Refining a nanobody against a DUF5071 protein

The target was a DUF5071 domain-containing protein from Planctomycetota. Its binding site was mostly helical, with aromatic side chains, an acidic stretch and several loop residues. The binder was a 117-residue nanobody, and numbering runs sequentially along each chain, not by an antibody scheme. All structures and outcomes were computed, and none was measured in a laboratory.

Target sequence: MAIDVREHLPRDKFDIANAEALIALGHPAVSPVLPDLLEWLQDCNWPVSKPIGDFLTTLPNEMAPLIWTVLRGNDHVWKYWCIFRLISTMPADTAEQFRSELARLAEDPTETERQEELHEVAKDALNVLWPSDGG

Starting nanobody: EVQLVESGGGLVQPGGSLRLSCVGSGRSLSDYLVGWYRQAPGQEPEFLARIRKTGKTEYADSVKGRFTISRDLAKSTVYLQMDYLKPEDTAVYYCNALPSGTGENAWGQGTQVTVSS

Predicted starting complex, target first:
Amino acid sequence: MAIDVREHLPRDKFDIANAEALIALGHPAVSPVLPDLLEWLQDCNWPVSKPIGDFLTTLPNEMAPLIWTVLRGNDHVWKYWCIFRLISTMPADTAEQFRSELARLAEDPTETERQEELHEVAKDALNVLWPSDGG
Amino acid sequence: EVQLVESGGGLVQPGGSLRLSCVGSGRSLSDYLVGWYRQAPGQEPEFLARIRKTGKTEYADSVKGRFTISRDLAKSTVYLQMDYLKPEDTAVYYCNALPSGTGENAWGQGTQVTVSS
């Protein structure tokens, strides 16, 4: 509680020990560094991104506003992973705020969004979160 | 849930090639992002390659041009073709299947690759 959580920010993409130390502190202690943790999902190819991503899925309400800052930006790789790893795992009530943008990505992507397959991951997220009721 | 079994590891000389296989059972791999990772003793684990559900591939810079990920969905198998192997490629190689949504990640038990003269 009195620990400066920033001291445990991963120092590089292999720093699983610091990532695990932050995860062990948990919410709400890690709240000040959630934006920093989300940055490690910019490229989920790194070892540190797996335990961080798994942890962030347990905090859907806290992550939702941070995910919006990603969705409003221009880093389509980061958007892909936010949709795939985080939005797709949310309870449907929390995910509802993203439904309109996922539908837009699925049906009317820009060329660069299409090149990163944001339409595909958005379709998958929509199907997972709001499965068709048969037609 | 999906269960993964890696195979194809072994001892190979520098400059040689190996093809690793990751066979999924229980569920089709077509619903998963499938990737390959490796870990050498005393070293950090390392991402190598991933194939998305659409077939789009991604590679770590360290292996781009030497390793190729591919799949045969009819056989529920993902492959890693490794060419021009170097001693620093020596590691245990793992595959991972990552579902969309709330499904569980699956990891194989690993297959040893040793590059040595």
């Amino acid at each position: 509680m009195a620990i400066d959580v920033r001291e445990h920010l991963p120092r590089d993409k292999f720093d699983i020990a610091n990532a695990e130390a932050l995860i062990a502190l948990g919410h709400p202690a890690v709240s000040p560094v959630l934006p920093d943790l989300l940055e490690w999902l910019q490229d989920c190819n790194w070892p540190v991104s797996k335990p961080i991503g798994d942890f962030l899925t347990t905090l859907p309400n806290e992550m939702a506003p941070l995910i919006w800052t990603v969705l409003r930006g221009n880093d389509h790789v980061w958007k892909y992973w936010c949709i795939f790893r985080l939005i797709s795992t949310m309870p449907a009530d929390t995910a509802e705020q993203f439904r309109s943008e996922l539908a837009r990505l699925a049906e009317d992507p820009t060329e660069t969004e299409r090149q990163e397959e944001l339409h595909e991951v958005a379709k998958d997220a929509l199907n997972v979160l709001w499965p068709s009721d048969g037609g | 849930e999906v269960q993964l079994v890696e195979s194809g590891g072994g001892l190979v000389q520098p400059g040689g090639s190996l093809r690793l296989s990751c066979v999924g059972s229980g569920r089709s791999l077509s619903d998963y992002l499938v990737g390959w990772y490796r870990q050498a003793p005393g070293q950090e684990p390392e991402f190598l390659a991933r194939i998305r559900k659409t077939g789009k591939t991604e590679y770590a810079d360290s292996v781009k041009g030497r390793f190729t990920i591919s799949r045969d969905l009819a056989k529920s198998t993902v492959y890693l073709q490794m060419d021009y192997l170097k001693p620093e490629d020596t590691a245990v190689y793992y595959c991972n299947a990552l579902p969309s949504g709330t499904g569980e990640n699956a990891w194989g038990q690993g297959t040893q690759v040793t590059v040595s003269s």

Each step made substitutions in the reference, the best nanobody so far, which was initially the starting design.

1. R52L+S100L changed CDR2 and CDR3. R52 had rested on target Y80, formed salt bridges with E116 and E117, and hydrogen-bonded to the E116 backbone, while S100 had touched target F84. Predicted binding afterward was weaker, and the pair was dropped. The complex could not be modelled reliably, but removing a positive charge from between two glutamates was a likely cost.

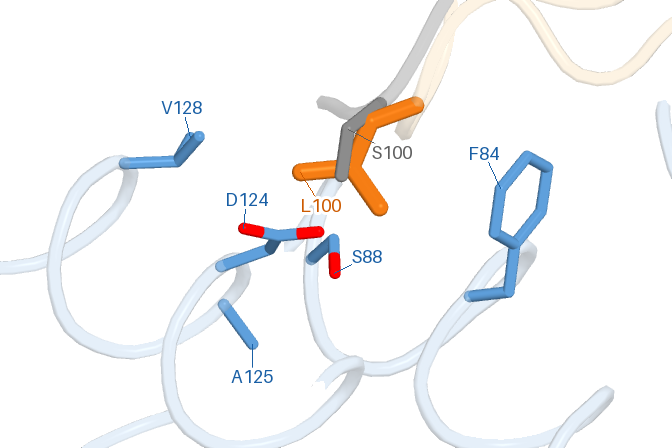
S100L beside target F84, S88, D124 and V128, with the old side chain gray, the new one orange and target residues blue. These views use one predicted model apiece and draw its polar contacts as dashes; some don't hold up in repeat predictions, and the text doesn't count them.

2. L33F+S100I enlarged two side chains. L33, in CDR1, had lain against target W81 and F84, and S100 against F84. Modelled binding remained comparable, so the reference stayed. F33 added target Y80, and I100 added target S88, D124 and A125, yet the wider contact brought no evident advantage.

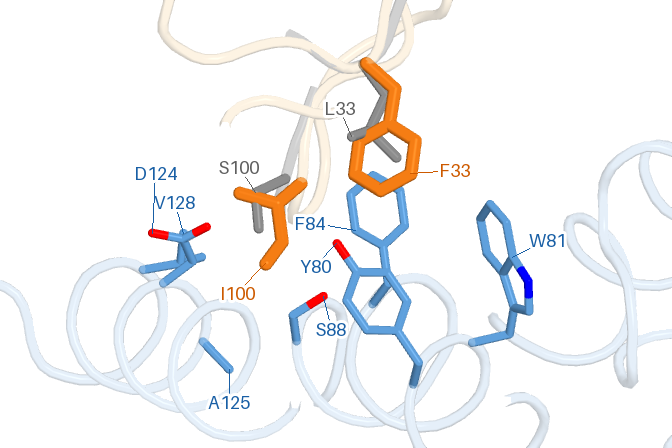
S100I and L33F with target Y80, W81, F84, S88 and D124.

3. T54R+L98T+P99N replaced T54, which hydrogen-bonded to target E117 and touched E120, along with L98, which leaned on target F84, and P99, which grazed it. Relative to the reference, the set was predicted to disfavor complex formation and was discarded. No dependable structure emerged, though more polar residues may have suited the F84 ring poorly.

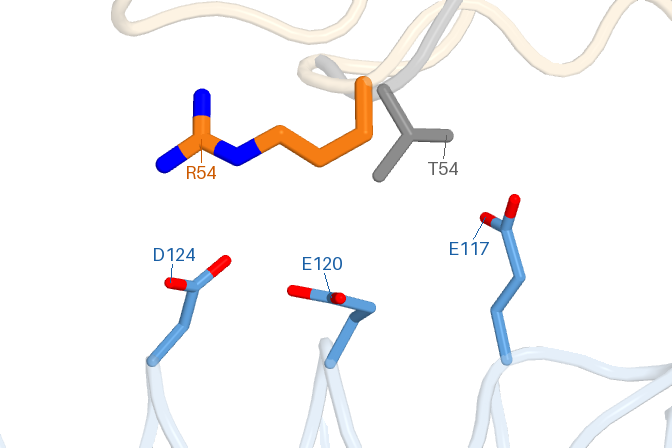
T54R laid onto the reference pose, near target E117, E120 and D124.

4. S100L+G101F altered adjacent CDR3 residues. S100 had met target F84, and G101 had skimmed target S88, T89 and V128. Affinity was expected to decrease, and the reference stood. The binding geometry was uncertain, but the loop may have needed glycine's small size or backbone freedom.

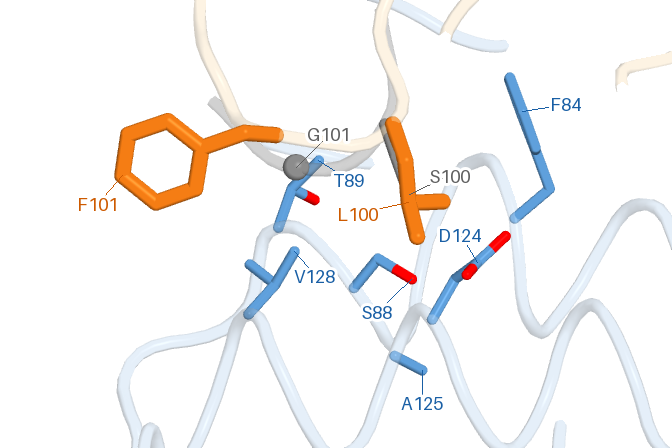
S100L and G101F with target F84, S88, T89 and V128.

5. R50I+R52K+T102I replaced R50, which hydrogen-bonded to target N45 and lay on W81; R52, the partner of target E116 and E117; and T102, which touched target T89. The variant was predicted to bind more loosely and was set aside. Its contacts were unresolved. Lysine kept the charge but perhaps missed arginine's hydrogen-bonding geometry, although either isoleucine could also have been responsible.

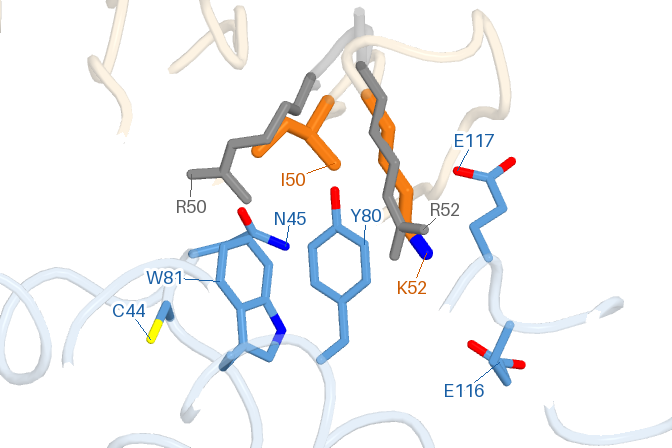
R52K and R50I with target N45, Y80, W81, E116 and E117.

6. R52L+T54G+S100Y changed two CDR2 residues bonded to target E117 and the serine on target F84. With these in place, the modelled nanobody plausibly bound worse, and none was kept. There was no trustworthy pose, but stripping polar partners from the acidic stretch offered a reasonable explanation.

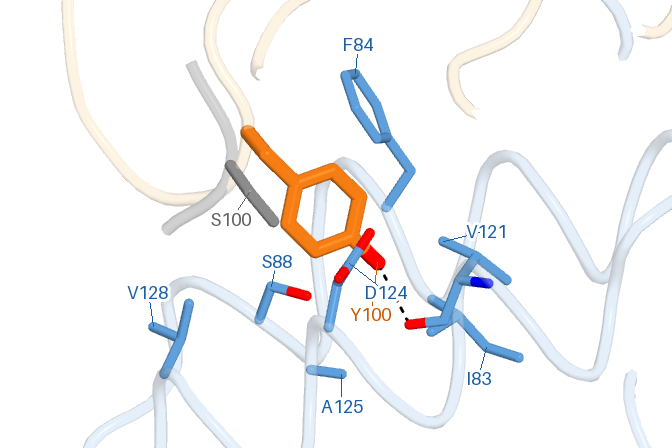
S100Y among target I83, F84, S88, V121 and V128.

7. P99N+G101F+N105K changed three lightly engaged CDR3 residues: P99 near target F84, G101 near target S88, T89 and V128, and N105 near target K50 and D54. Computed binding was weaker, leaving the reference unchanged. The nanobody could not be placed with confidence. G101F, shared with step 4, was a suspect but had not been isolated.

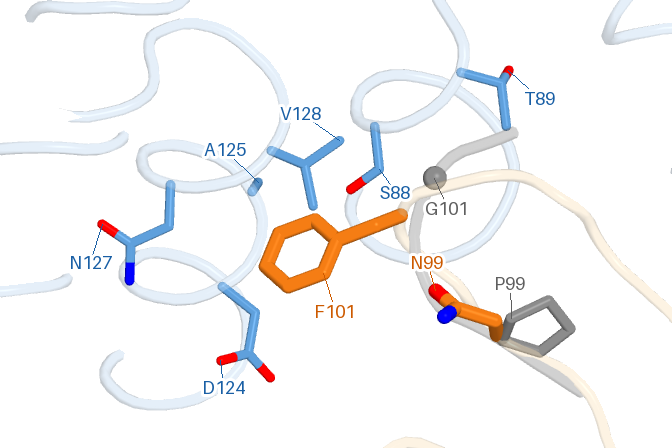
G101F and P99N laid onto the reference pose, near target S88, T89, D124 and V128.

8. L33N+G101P replaced the leucine on target W81 and F84 and the glycine beside target S88. Predicted binding deteriorated, and both substitutions were dropped. With no reliable structure, either a polar amide against aromatic rings or a proline constraining the loop could have been the cause.

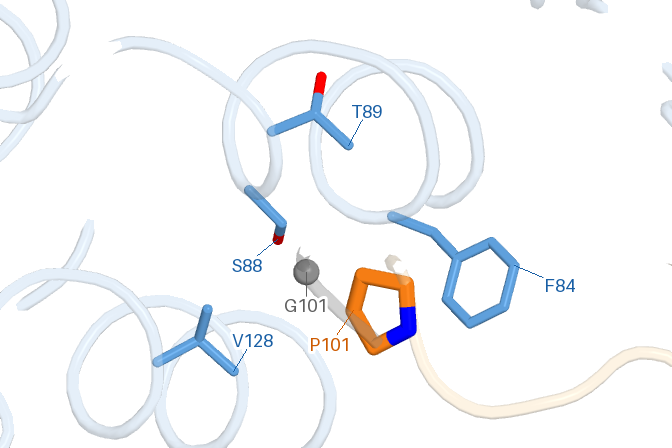
G101P with target F84, S88, T89 and V128.

9. G101E alone changed the glycine that brushed target S88, T89 and V128. Relative to the reference, it seemed in the prediction to disfavor complex formation and was not retained. Its contacts could not be assigned, but the position evidently mattered, perhaps because a side chain disturbed the loop's close approach.

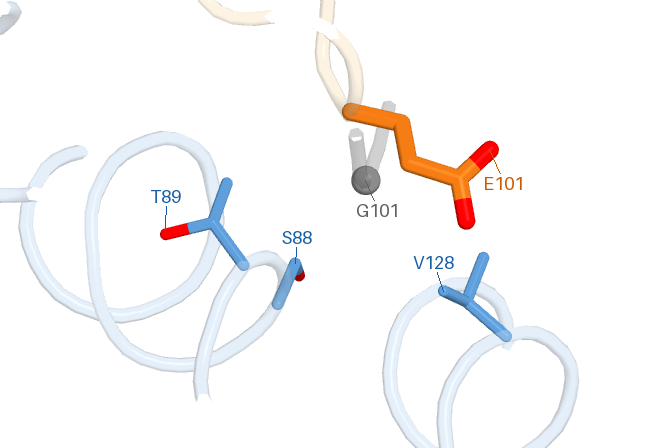
G101E with target S88, T89 and V128.

10. R50Y+P99L+S100L replaced the arginine on target N45 and W81, the proline grazing target F84 and the serine resting on that ring. The variant was predicted to bind far more tightly and became the reference. Y50 kept the W81 contact without the N45 hydrogen bond, and L99 still hardly reached F84. L100 spread across target F84, S88, D124 and V128, and the binder's G101 backbone gained a hydrogen bond to S88. Leucine may have seated the loop on this partly nonpolar patch, but S100L had also appeared in steps 1 and 4, so the gain belonged to the combination.

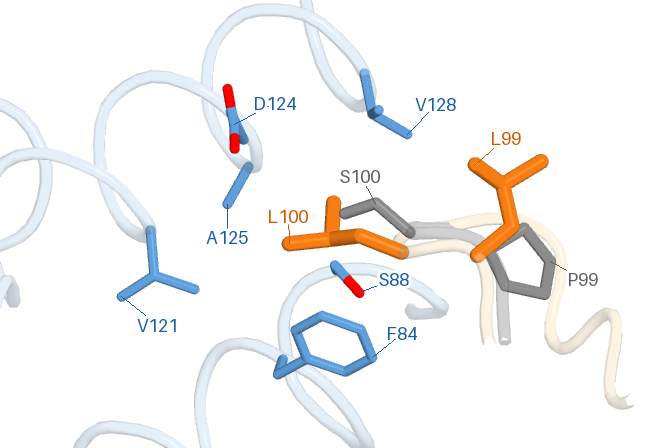
S100L and P99L with target F84, S88, D124 and V128.

11. N105E placed a negative charge on a residue lying against target K50. Affinity was expected to stay put, and N105 was retained. E105 formed a salt bridge with K50 and binder F47 reached target C44, while binder K56 lost its hydrogen bond to the target Q115 backbone. These changes may have cancelled, or the ion pair may only have repaid the cost of shedding water.

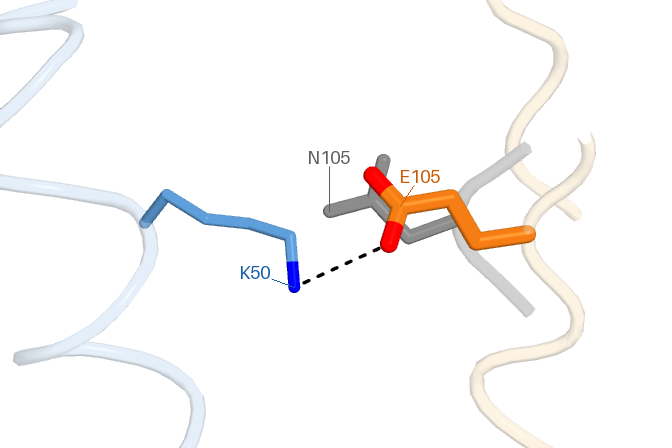
N105E beside target K50.

12. L33I+Y50R+L100S altered the leucine on target W81 and F84 and restored two starting residues. Y50 had touched target W81, and L100 had spanned target F84, S88, D124 and V128. This variant was predicted to bind far more loosely and was discarded. I33 and R50 kept their predecessors' partners, but S100 reached only F84, and binder G101 lost its bond to S88. This supported a role for L100 in seating the loop, without isolating it.

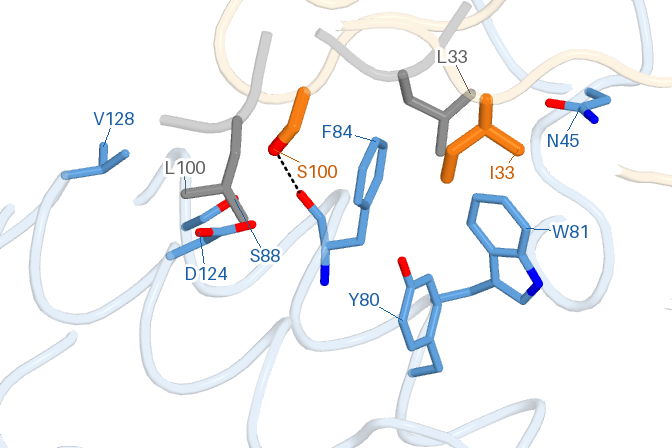
L100S and L33I with target W81, F84, S88, D124 and V128.

13. L100W enlarged the leucine on target F84, S88, D124 and V128. With tryptophan in place, the modelled nanobody plausibly bound far worse, so leucine stayed. W100 additionally reached target V121 and A125, and binder P45 met target F14. However, binder L33 lost target F84, and binder K56 and G101 lost their hydrogen bonds to target Q115 and S88. The bulky ring probably shifted the nanobody away from its other contacts.

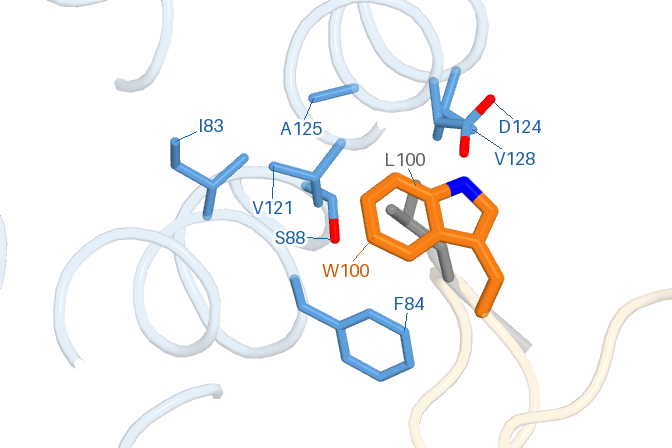
L100W among target F84, S88, V121, A125 and V128.

14. Y50F+R52T+L100I changed the tyrosine on target W81, the arginine bridging target E116 and E117, and the leucine between target F84 and V128. Predicted binding was far weaker, and the reference stood. No pose was firm enough to inspect. Losing R52 was again a likely cause, though the missing hydroxyl or isoleucine's branching could have contributed.

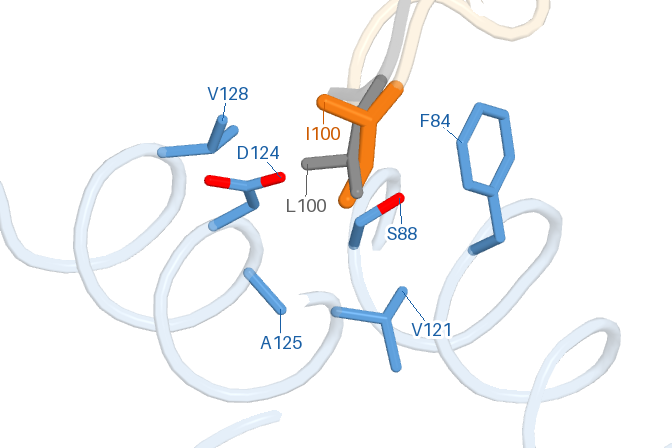
L100I with target F84, S88, D124 and V128.

15. L33F+G103A replaced the leucine on target W81 and F84 and a CDR3 glycine that just reached target T89. Computed binding improved, and both substitutions were carried forward. F33 kept the same aromatic partners, while A103 lightly touched target D54, T57 and T89. Binder Y37 and N96 gained hydrogen bonds to target K50, and binder L98 met target R85, whereas binder Y50 left W81 and N105 left K50. The benefit may have come from this resettling of the interface, with neither substitution separately accountable.

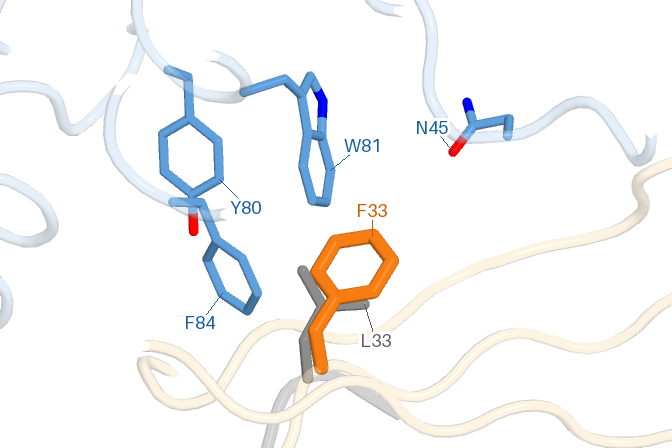
L33F with target N45, Y80, W81 and F84.

16. G101R replaced the glycine whose backbone hydrogen-bonded to target S88. Relative to the reference, it was predicted to disfavor complex formation strongly, and glycine was kept. R101 lay against target V128, and the S88 bond passed to the backbone of binder L100. Since glutamate had also fared poorly here, altered loop geometry was a likelier explanation than the sign of the charge.

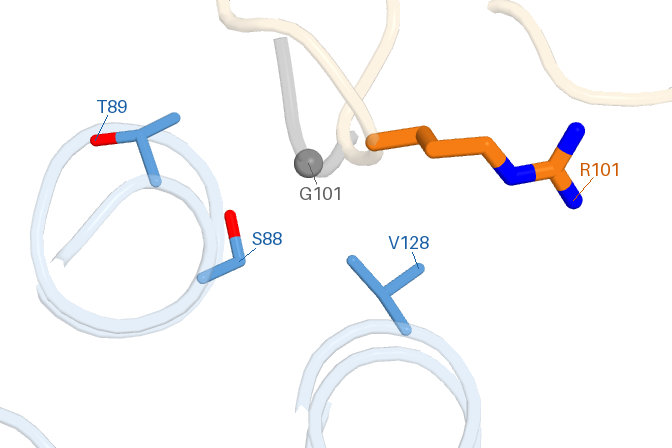
G101R with target S88, T89 and V128.

17. Y50M exchanged a tyrosine, by then resting on target N45, for a flexible side chain. Affinity was expected to increase, and the variant became the reference. M50 scarcely touched N45, but binder Y37 gained packing against target P47, as did binder N96 against target K50. Methionine's own contacts did not explain the gain; it may have let nearby residues settle closer.

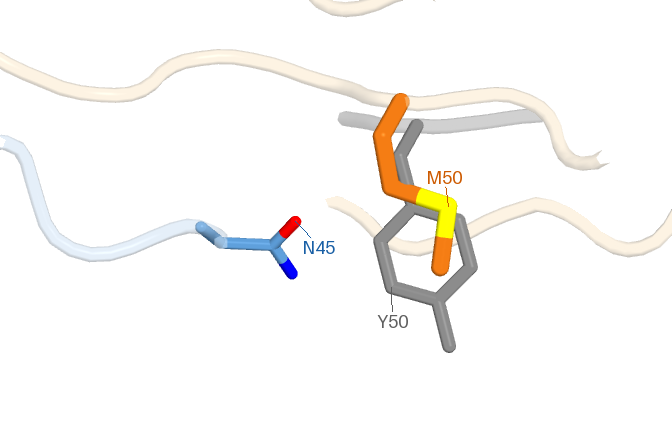
Y50M beside target N45.

18. T54R+L99I replaced the threonine that hydrogen-bonded to target E117 and touched E120, and the leucine at the edge of target F84. The variant was predicted to bind far more loosely and was dropped. R54 formed salt bridges with target E120 and D124 but lost E117, while I99 remained marginal. The short threonine may have fitted better despite arginine's complementary charge, or isoleucine may have strained CDR3.

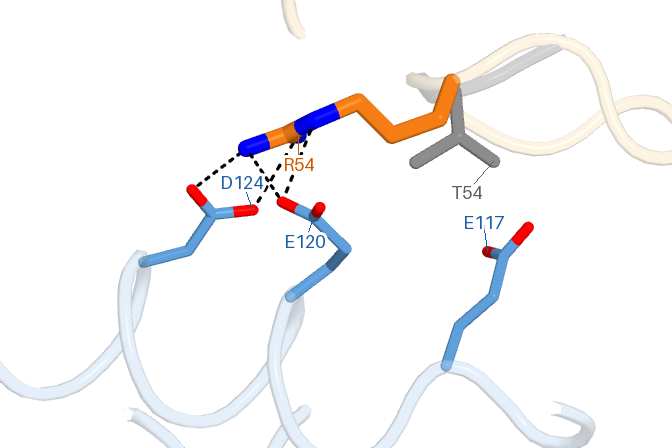
T54R with target E117, E120 and D124.

The best design was the reference from step 17, carrying L33F+R50M+P99L+S100L+G103A relative to the start. It was predicted to bind far better than the starting nanobody, with a confidently modelled interface.

Final nanobody: EVQLVESGGGLVQPGGSLRLSCVGSGRSLSDYFVGWYRQAPGQEPEFLAMIRKTGKTEYADSVKGRFTISRDLAKSTVYLQMDYLKPEDTAVYYCNALLLGTAENAWGQGTQVTVSS

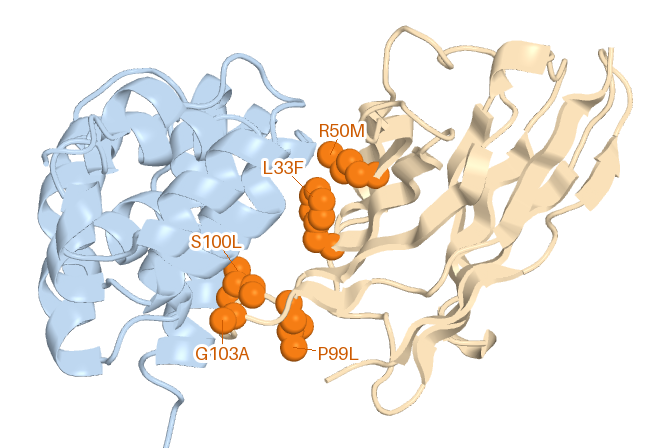
The whole final complex, with the target pale blue, the binder pale orange and side chains that differ from the start as orange spheres.

Against this target, the predictions favored a nonpolar center: binder F33 on target W81 and F84, L98 on target F84 and R85, and a medium-sized leucine at 100 reaching from target F84 to V128. Beside it they favored glycine at 101, its backbone bonded to target S88. Methionine was preferred to tyrosine at binder position 50, while L99 and A103 arrived only in combinations.

Polar contacts surrounded that center. Binder R52 paired with target E116 and E117, T54 bonded to target E117, K53 to target D124, and K56 to the target Q115 backbone. Binder Y37, N96 and W107 held target K50. Of these binder residues, only R52 and T54 were varied, always with other substitutions and always with weaker predicted binding. The predictions thus favored keeping both, and avoiding tryptophan at 100, side chains at 101, and new contacts bought at the expense of the hydrogen bonds to target S88 and E117.